# Designing a minibinder for a RelE family toxin

How can a small protein cover a surface where hydrophobic side chains lie among acids and long, flexible bases? It must bury the nonpolar patches while finding partners for the polar groups it takes out of water. That is the problem posed by the type II toxin-antitoxin system RelE family toxin from Ferroplasma acidiphilum.

Target sequence: MTFEIVLTNEAENFIKKCDKDIRNRILKSIRRLEDDPEIEKPLTSILTGLWSLRIVDYRAIYQIKNNKLTVVVIKIGHRKNVY

Starting 78-residue minibinder: NEEEEEDLSSILSRRLDILIDMYEAIRRSPGAGSKKDQKKIERLEKKMEQIVEMLERMKTRTLDEIEADLDDDDDDDD

Here is the predicted structure of the unmutated complex.
Amino acid sequence: MTFEIVLTNEAENFIKKCDKDIRNRILKSIRRLEDDPEIEKPLTSILTGLWSLRIVDYRAIYQIKNNKLTVVVIKIGHRKNVY
Amino acid sequence: NEEEEEDLSSILSRRLDILIDMYEAIRRSPGAGSKKDQKKIERLEKKMEQIVEMLERMKTRTLDEIEADLDDDDDDDD
């Protein structure tokens, strides 16, 4: 099963501000969610359905919309206690 | 208008970070699973869900569209 990945304006703006190398790493990591959106443990309960993807010094908070085969990346930010 | 949307999006994103931090702190505590902690968790999840819905409704673009725009920008300094 392959999921379509969409990003909020907040997530997109974060990526635009990153240096090119960091940006490419984030995009590659997010692209992996197309084939395996449950690659890491969920952040919250199934009802709220938030997930966290670790990306080097960053993390992406996302939702999985199984009925639409879509992953919605809500925001990307620095991981706590990294810098 | 665009500046206003970015300000609201940043505020919501910051509040979401705070809520996630509080949520994770409760989940890591030795008392996780108590009735009091479950009520706090439910309240935090409701607030997180509301913020996520607001962020999602503002605007979304596909990863393919975003990557295409970034490729064009990468070539512009030559």

All structures and binding effects here are computed by a model rather than measured.

In the starting design, helices 1 and 2 flank the target's L43–L50 loop and lie against its sheet. A short binder strand pairs with the target's I5–N9 stretch, and helix 3 runs past target R23, L27 and R31. Every substitution is in the binder, and each trial is compared with the baseline, the best design so far.

## Helix 2 and the target's sheet

What does E45D/E56R/L63M do to the starting design? It is computed to be neutral, and the baseline stands. The shorter D45 still hydrogen-bonds to target S45 and T48. R56 gives up a salt bridge with target K65 but gains a hydrogen bond to target Q63. M63 keeps the leucine's contacts and extends to target L27 and I30, with no net gain for the set.

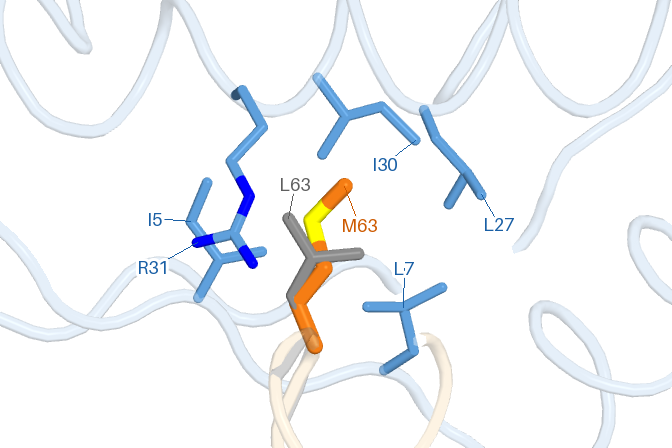
L63M beside target I5, L7, L27, I30 and R31, with the old side chain gray, the new one orange and target residues blue. Throughout, dashed lines are the polar contacts of just the one model drawn; the discussion ignores those that don't recur across predictions.

How does V52F/E56N/T62W fare? It is computed to be strongly unfavorable. F52 meets the same target residues as valine (L50, Q63 and I74), and W62 lies against target E4 and V6. N56 bonds to target Q63 but lets go of K65 and V72. Farther along helix 2, E45 loses its hydrogen bonds to the target loop, so the bulky ring may be shifting the helix.

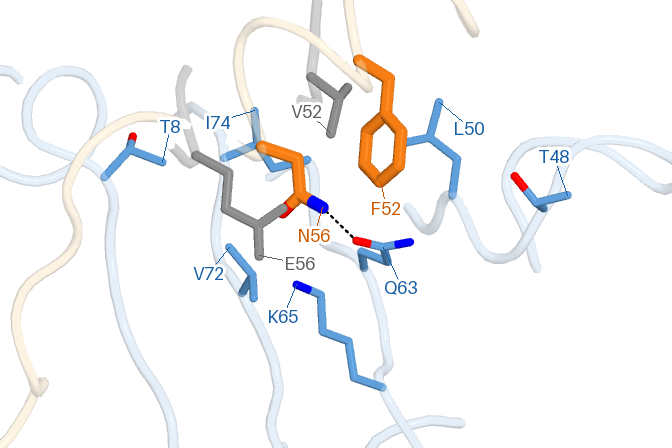
V52F and E56N near target L50, Q63, K65, V72 and I74.

## Helix 3 and the charged margins

What follows from D64F/E67P/D74W? The set is computed to be unfavorable. Both salt bridges to target R31 disappear, as does the one to target R23, and neither new aromatic ring finds a firm contact. Binder L63 and I66 also lose target L7, perhaps because proline, which lacks a backbone NH, distorts helix 3.

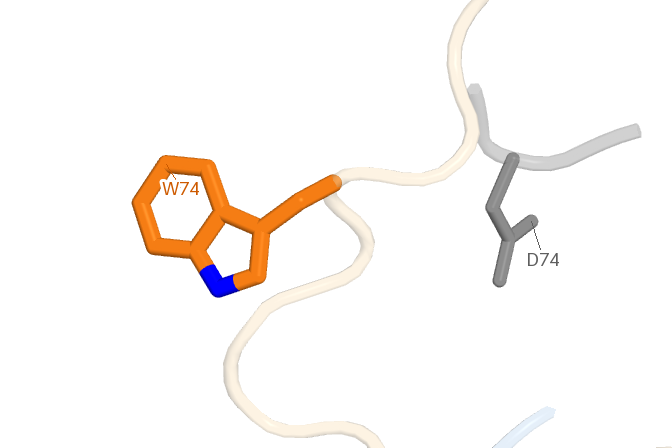
D74W, with the old binder laid onto the new pose and no target residue near enough to draw.

What about E24M/E56R/L63K? Its computed effect is neutral. M24 still touches target L43, and binder D17 takes over the salt bridge to target R59. R56 again bonds to target Q63. K63 loses target L7 but keeps its backbone bond to I5 and pairs with E34. Salt bridges from binder D64 and D74 vanish, suggesting that these ion pairs can be traded for others.

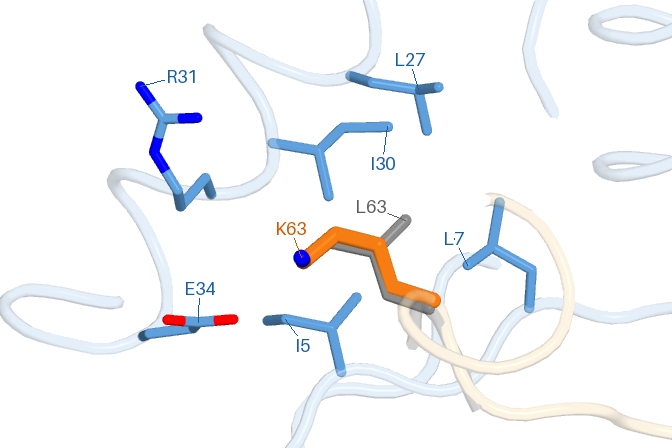
L63K among target I5, L7, L27, I30, R31 and E34.

How does E24R/V52F/E67Q compare? This combination is computed to be unfavorable. R24 turns attraction to target R59 into likely repulsion, Q67 cannot keep the salt bridge to target R31, and F52 loses target Q63. Binder S13 also loses its hydrogen bonds to target E10 and K75. Any of these could contribute, though V52F is shared with an earlier setback.

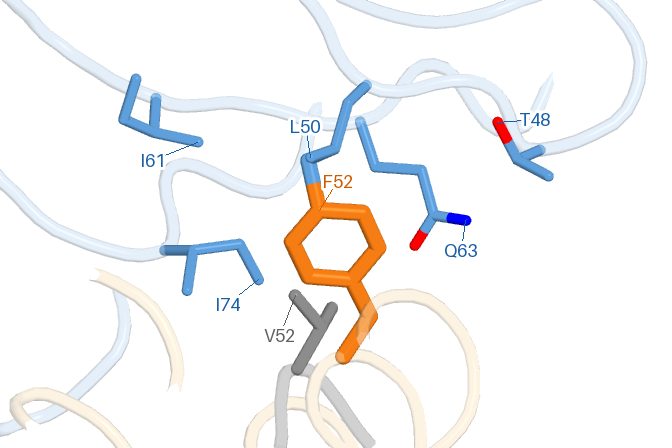
V52F beside target L50, I61, Q63 and I74.

Where does E6H/T60V/E67L leave the design? It is computed to be neutral. H6 only grazes the target. V60, similar in shape to threonine, keeps the contacts with target V6, L7 and T8, so the hydroxyl seems dispensable. L67 stays against target L27 without the R31 salt bridge, which suggests that nonpolar contact can suffice there.

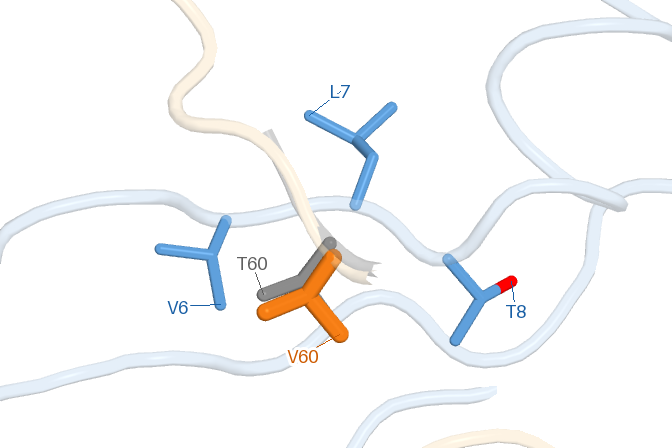
T60V against target V6, L7 and T8.

## The end of helix 2 and the outlying positions

What is the effect of N1S/E6D/E56Q? It is computed to be favorable, and this design becomes the baseline. Position 1 remains clear of the target. D6 hydrogen-bonds to target N9 and N13, where glutamate made little contact. Q56 exchanges the target K65 salt bridge for a hydrogen bond to Q63 and touches both V72 and I74. An uncharged side chain may suit this partly nonpolar spot, but the trial cannot divide the credit.

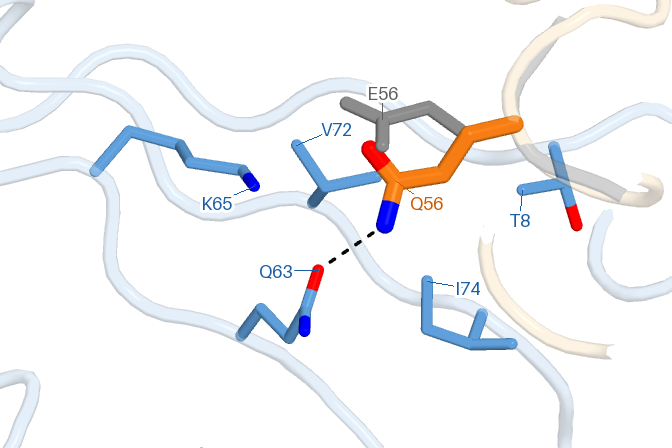
E56Q near target T8, Q63, K65, V72 and I74.

What happens with K36A/L70V/D74I? The computed result is neutral. Position 36 has no lasting target contact either way, and V70 stays against target R23 while adding a backbone hydrogen bond to it. I74 gives up salt bridges to target K20 and R23, hinting that the acidic tail contributes little.

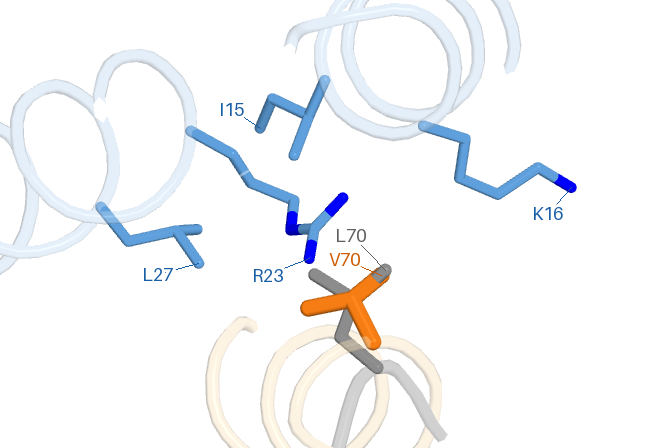
L70V near target I15, K16, R23 and L27.

How is S9P/D17P/Q56A received? It is computed to be strongly unfavorable. P9 loses the hydrogen bond to target E10, P17 loses the salt bridge to target K75, and A56 hardly reaches target Q63 or V72. Binder S13 and L16 lose contacts too, as might be expected if the prolines disrupt helix 1.

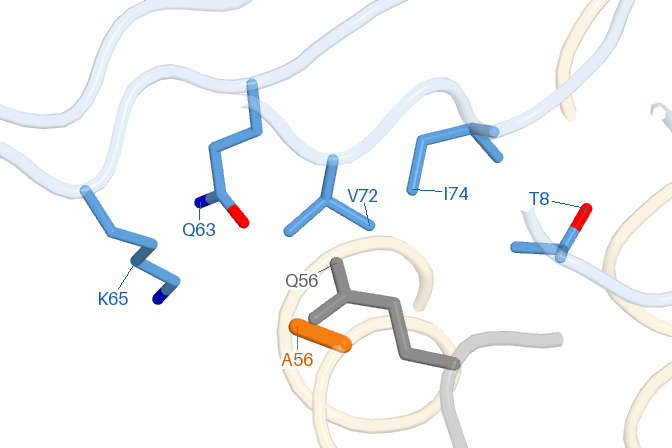
Q56A facing target Q63, V72 and I74.

What comes of E24A/Q56M/D74N? The change is computed to be neutral. A24 and N74 make no lasting target contact, and binder D17 again picks up target R59. M56 cannot keep the hydrogen bond to target Q63 but still covers V72 and I74. Reaching that nonpolar pair may therefore matter more than the bond.

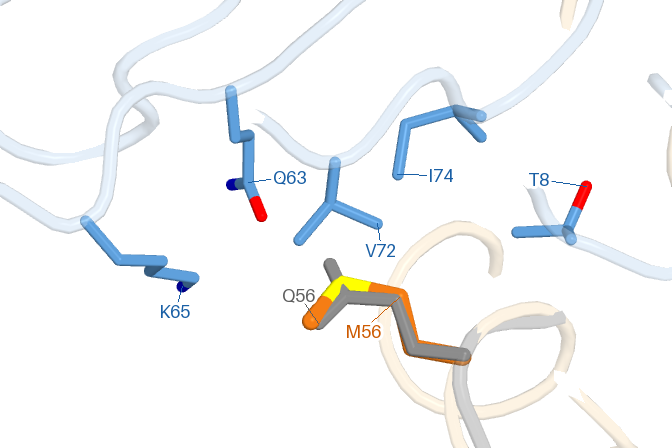
Q56M beside target Q63, V72 and I74.

## The binder strand and its flanks

What does E49P/L63Y/D74S bring? It too is computed to be neutral. P49 gains contact with target T48, so a helical proline is not always costly, while S74 drops the tail's salt bridges. Y63 trades target L7 for L27 and I30 and hydrogen-bonds to the L27 backbone. Its own backbone stays bonded to target I5, which may explain why such different side chains fit here.

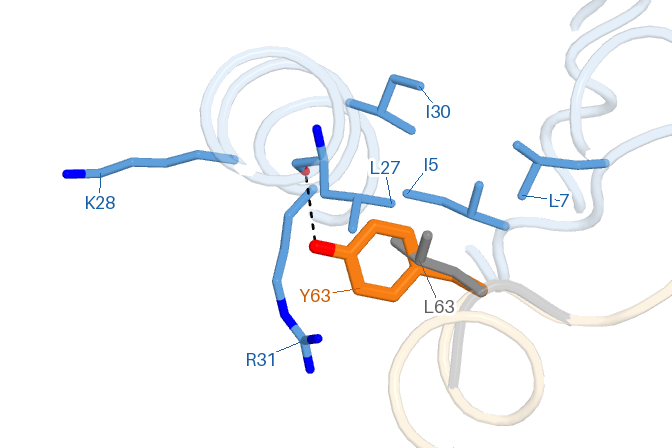
L63Y among target I5, L7, L27, I30 and R31.

How does the design respond to E2Q/K59G/D64R? The set is computed to be favorable and is carried forward as the baseline. Q2 stays away from the target. G59 keeps the backbone bond to target N9, and binder M58 gains one as D6 loses its own. Glycine's flexibility may ease the turn into the strand. R64 pairs with target E34 but now faces a like charge in R31, reversing aspartate's situation. Neither change is tested alone.

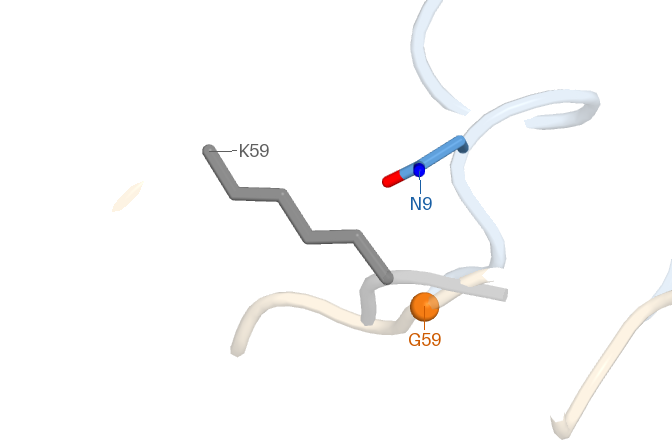
K59G beside target N9.

Does S10A/I20V/D21E alter the picture? It is computed to be neutral. Positions 10 and 21 only skim the target before and after. The smaller V20 loses target I61 but holds L43, apparently enough nonpolar contact at this site.

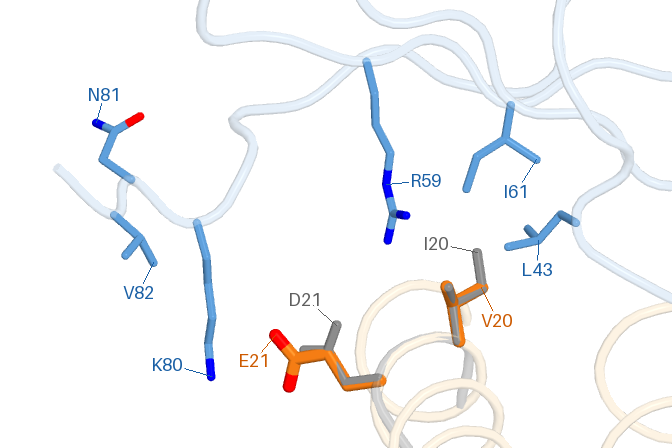
I20V and D21E near target L43, R59, I61 and K80.

What is the result of S9K/T62M/L63E? It is computed to be strongly unfavorable. The model cannot place this variant reliably, so no new contacts are available to explain it. In the baseline, S9 bonds to target E10, T62 makes little contact, and L63 sits against target I5, L7 and R31. An acid at 63 could suffer near that nonpolar patch and target E34, but this is conjecture.

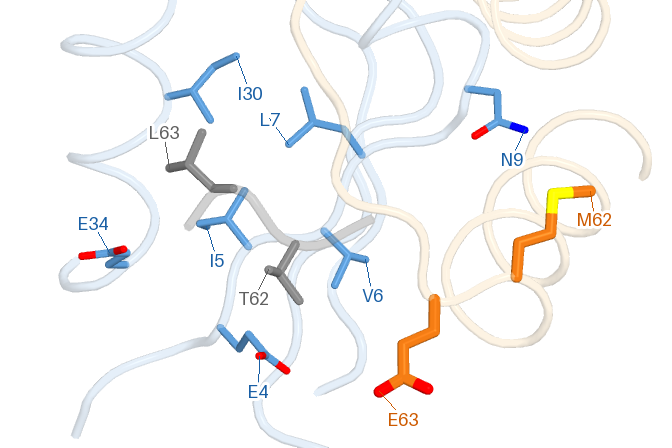
L63E and T62M, laid onto the earlier design's pose, near target E4, I5, V6, L7, I30 and E34.

## Helix 1 and the region around target E10

What does S13N/Y23F/G59R do? This set is computed to be strongly unfavorable. N13 touches target E10 and K75 but lacks serine's hydrogen bonds to them, while F23 keeps the contact with target T44. R59 retains its backbone bond to target N9, but binder M58 loses its bond, and E45 loses one to target T48. Both the serine and the glycine are plausible sources of the loss.

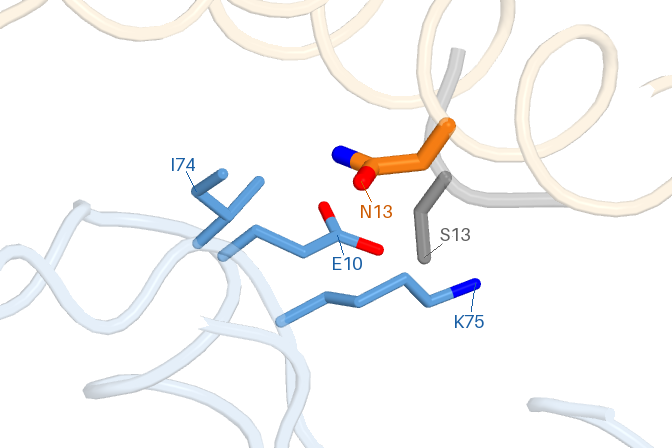
S13N beside target E10, I74 and K75.

How does I20E/V52F/L55W turn out? The computed effect is strongly unfavorable. E20 leaves target L43 and I61 for a salt bridge with R59. F52 trades target Q63 for I61, and W55 moves from target I74 to T8, E10 and K75, while binder S13 loses E10. The large rings probably crowd the space between the helices and the sheet, and the new ion pair does not rescue the set.

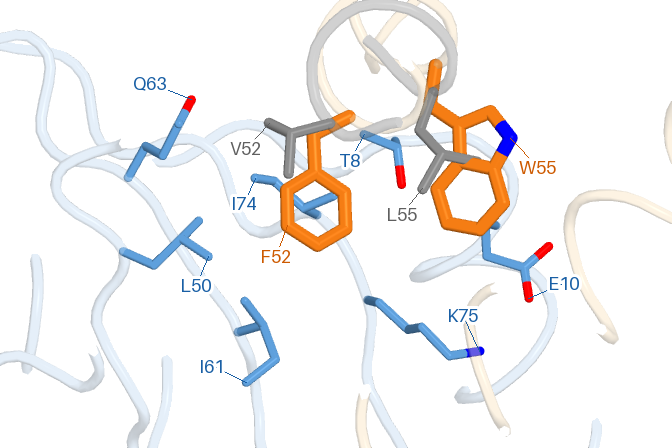
V52F and L55W near target T8, E10, L50, I61, I74 and K75.

And S10R/S13R/R61H? It is computed to be unfavorable. R10 remains at the fringe. R13 replaces serine's hydrogen bonds with a salt bridge to target E10, while lying against the positive K75. H61 keeps the backbone bond to target L7, but its salt bridge with E12 becomes a hydrogen bond. Binder M48 and L55 also lose contacts, suggesting a poorer fit despite the new charge pair.

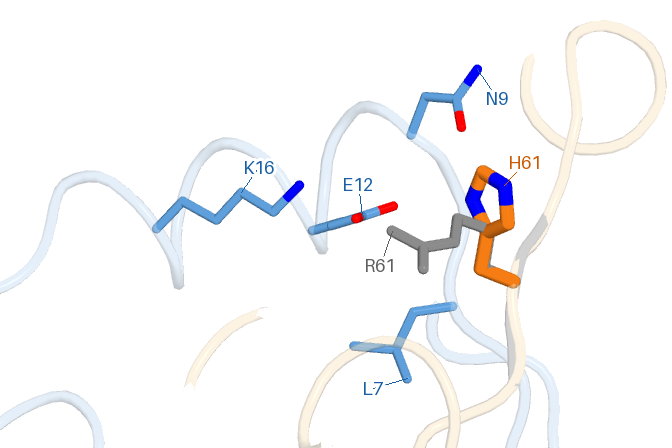
R61H near target L7, N9, E12 and K16.

## What this target wants from a binder

The best design carries N1S/E2Q/E6D/E56Q/K59G/D64R. It is computed to be far more favorable than the start, with a confidently predicted interface.

Final sequence: SQEEEDDLSSILSRRLDILIDMYEAIRRSPGAGSKKDQKKIERLEKKMEQIVEMLQRMGTRTLREIEADLDDDDDDDD

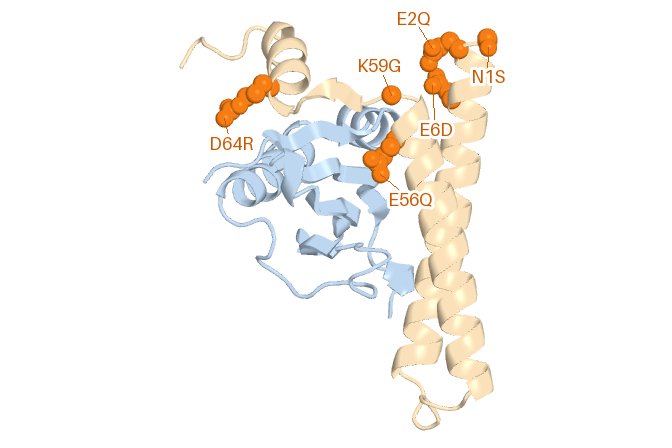
The final complex, with the target pale blue, the binder pale orange and side chains that differ from the start as orange spheres.

Because substitutions come in sets, these preferences are inferences. The predictions favor keeping the backbone bonds from binder positions 59, 61 and 63 to target N9, L7 and I5, with glycine at 59 and arginine at 61 facing target E12. Position 63 accepts leucine, methionine, lysine or tyrosine, and arginine at 64 can pair with target E34.

Against the sheet and loop, they favor modest aliphatic side chains: isoleucine or valine at 20, valine at 52 and leucine at 55. Glutamine or methionine at 56 covers target V72 and I74, and an acid at 45 bonds to target S45 and T48. Around target E10 and K75, they favor small serines at 9 and 13 and aspartate at 17.

The predictions disfavor sets with aromatic bulk at 52 or 55, larger residues at 9 or 13, acids at 20 or 63, arginine at 24, or proline at 9, 17 or 67. Salt bridges from positions 24, 67 and 74 appear replaceable, so preserving backbone pairing and a close fit looks more useful than adding charge pairs.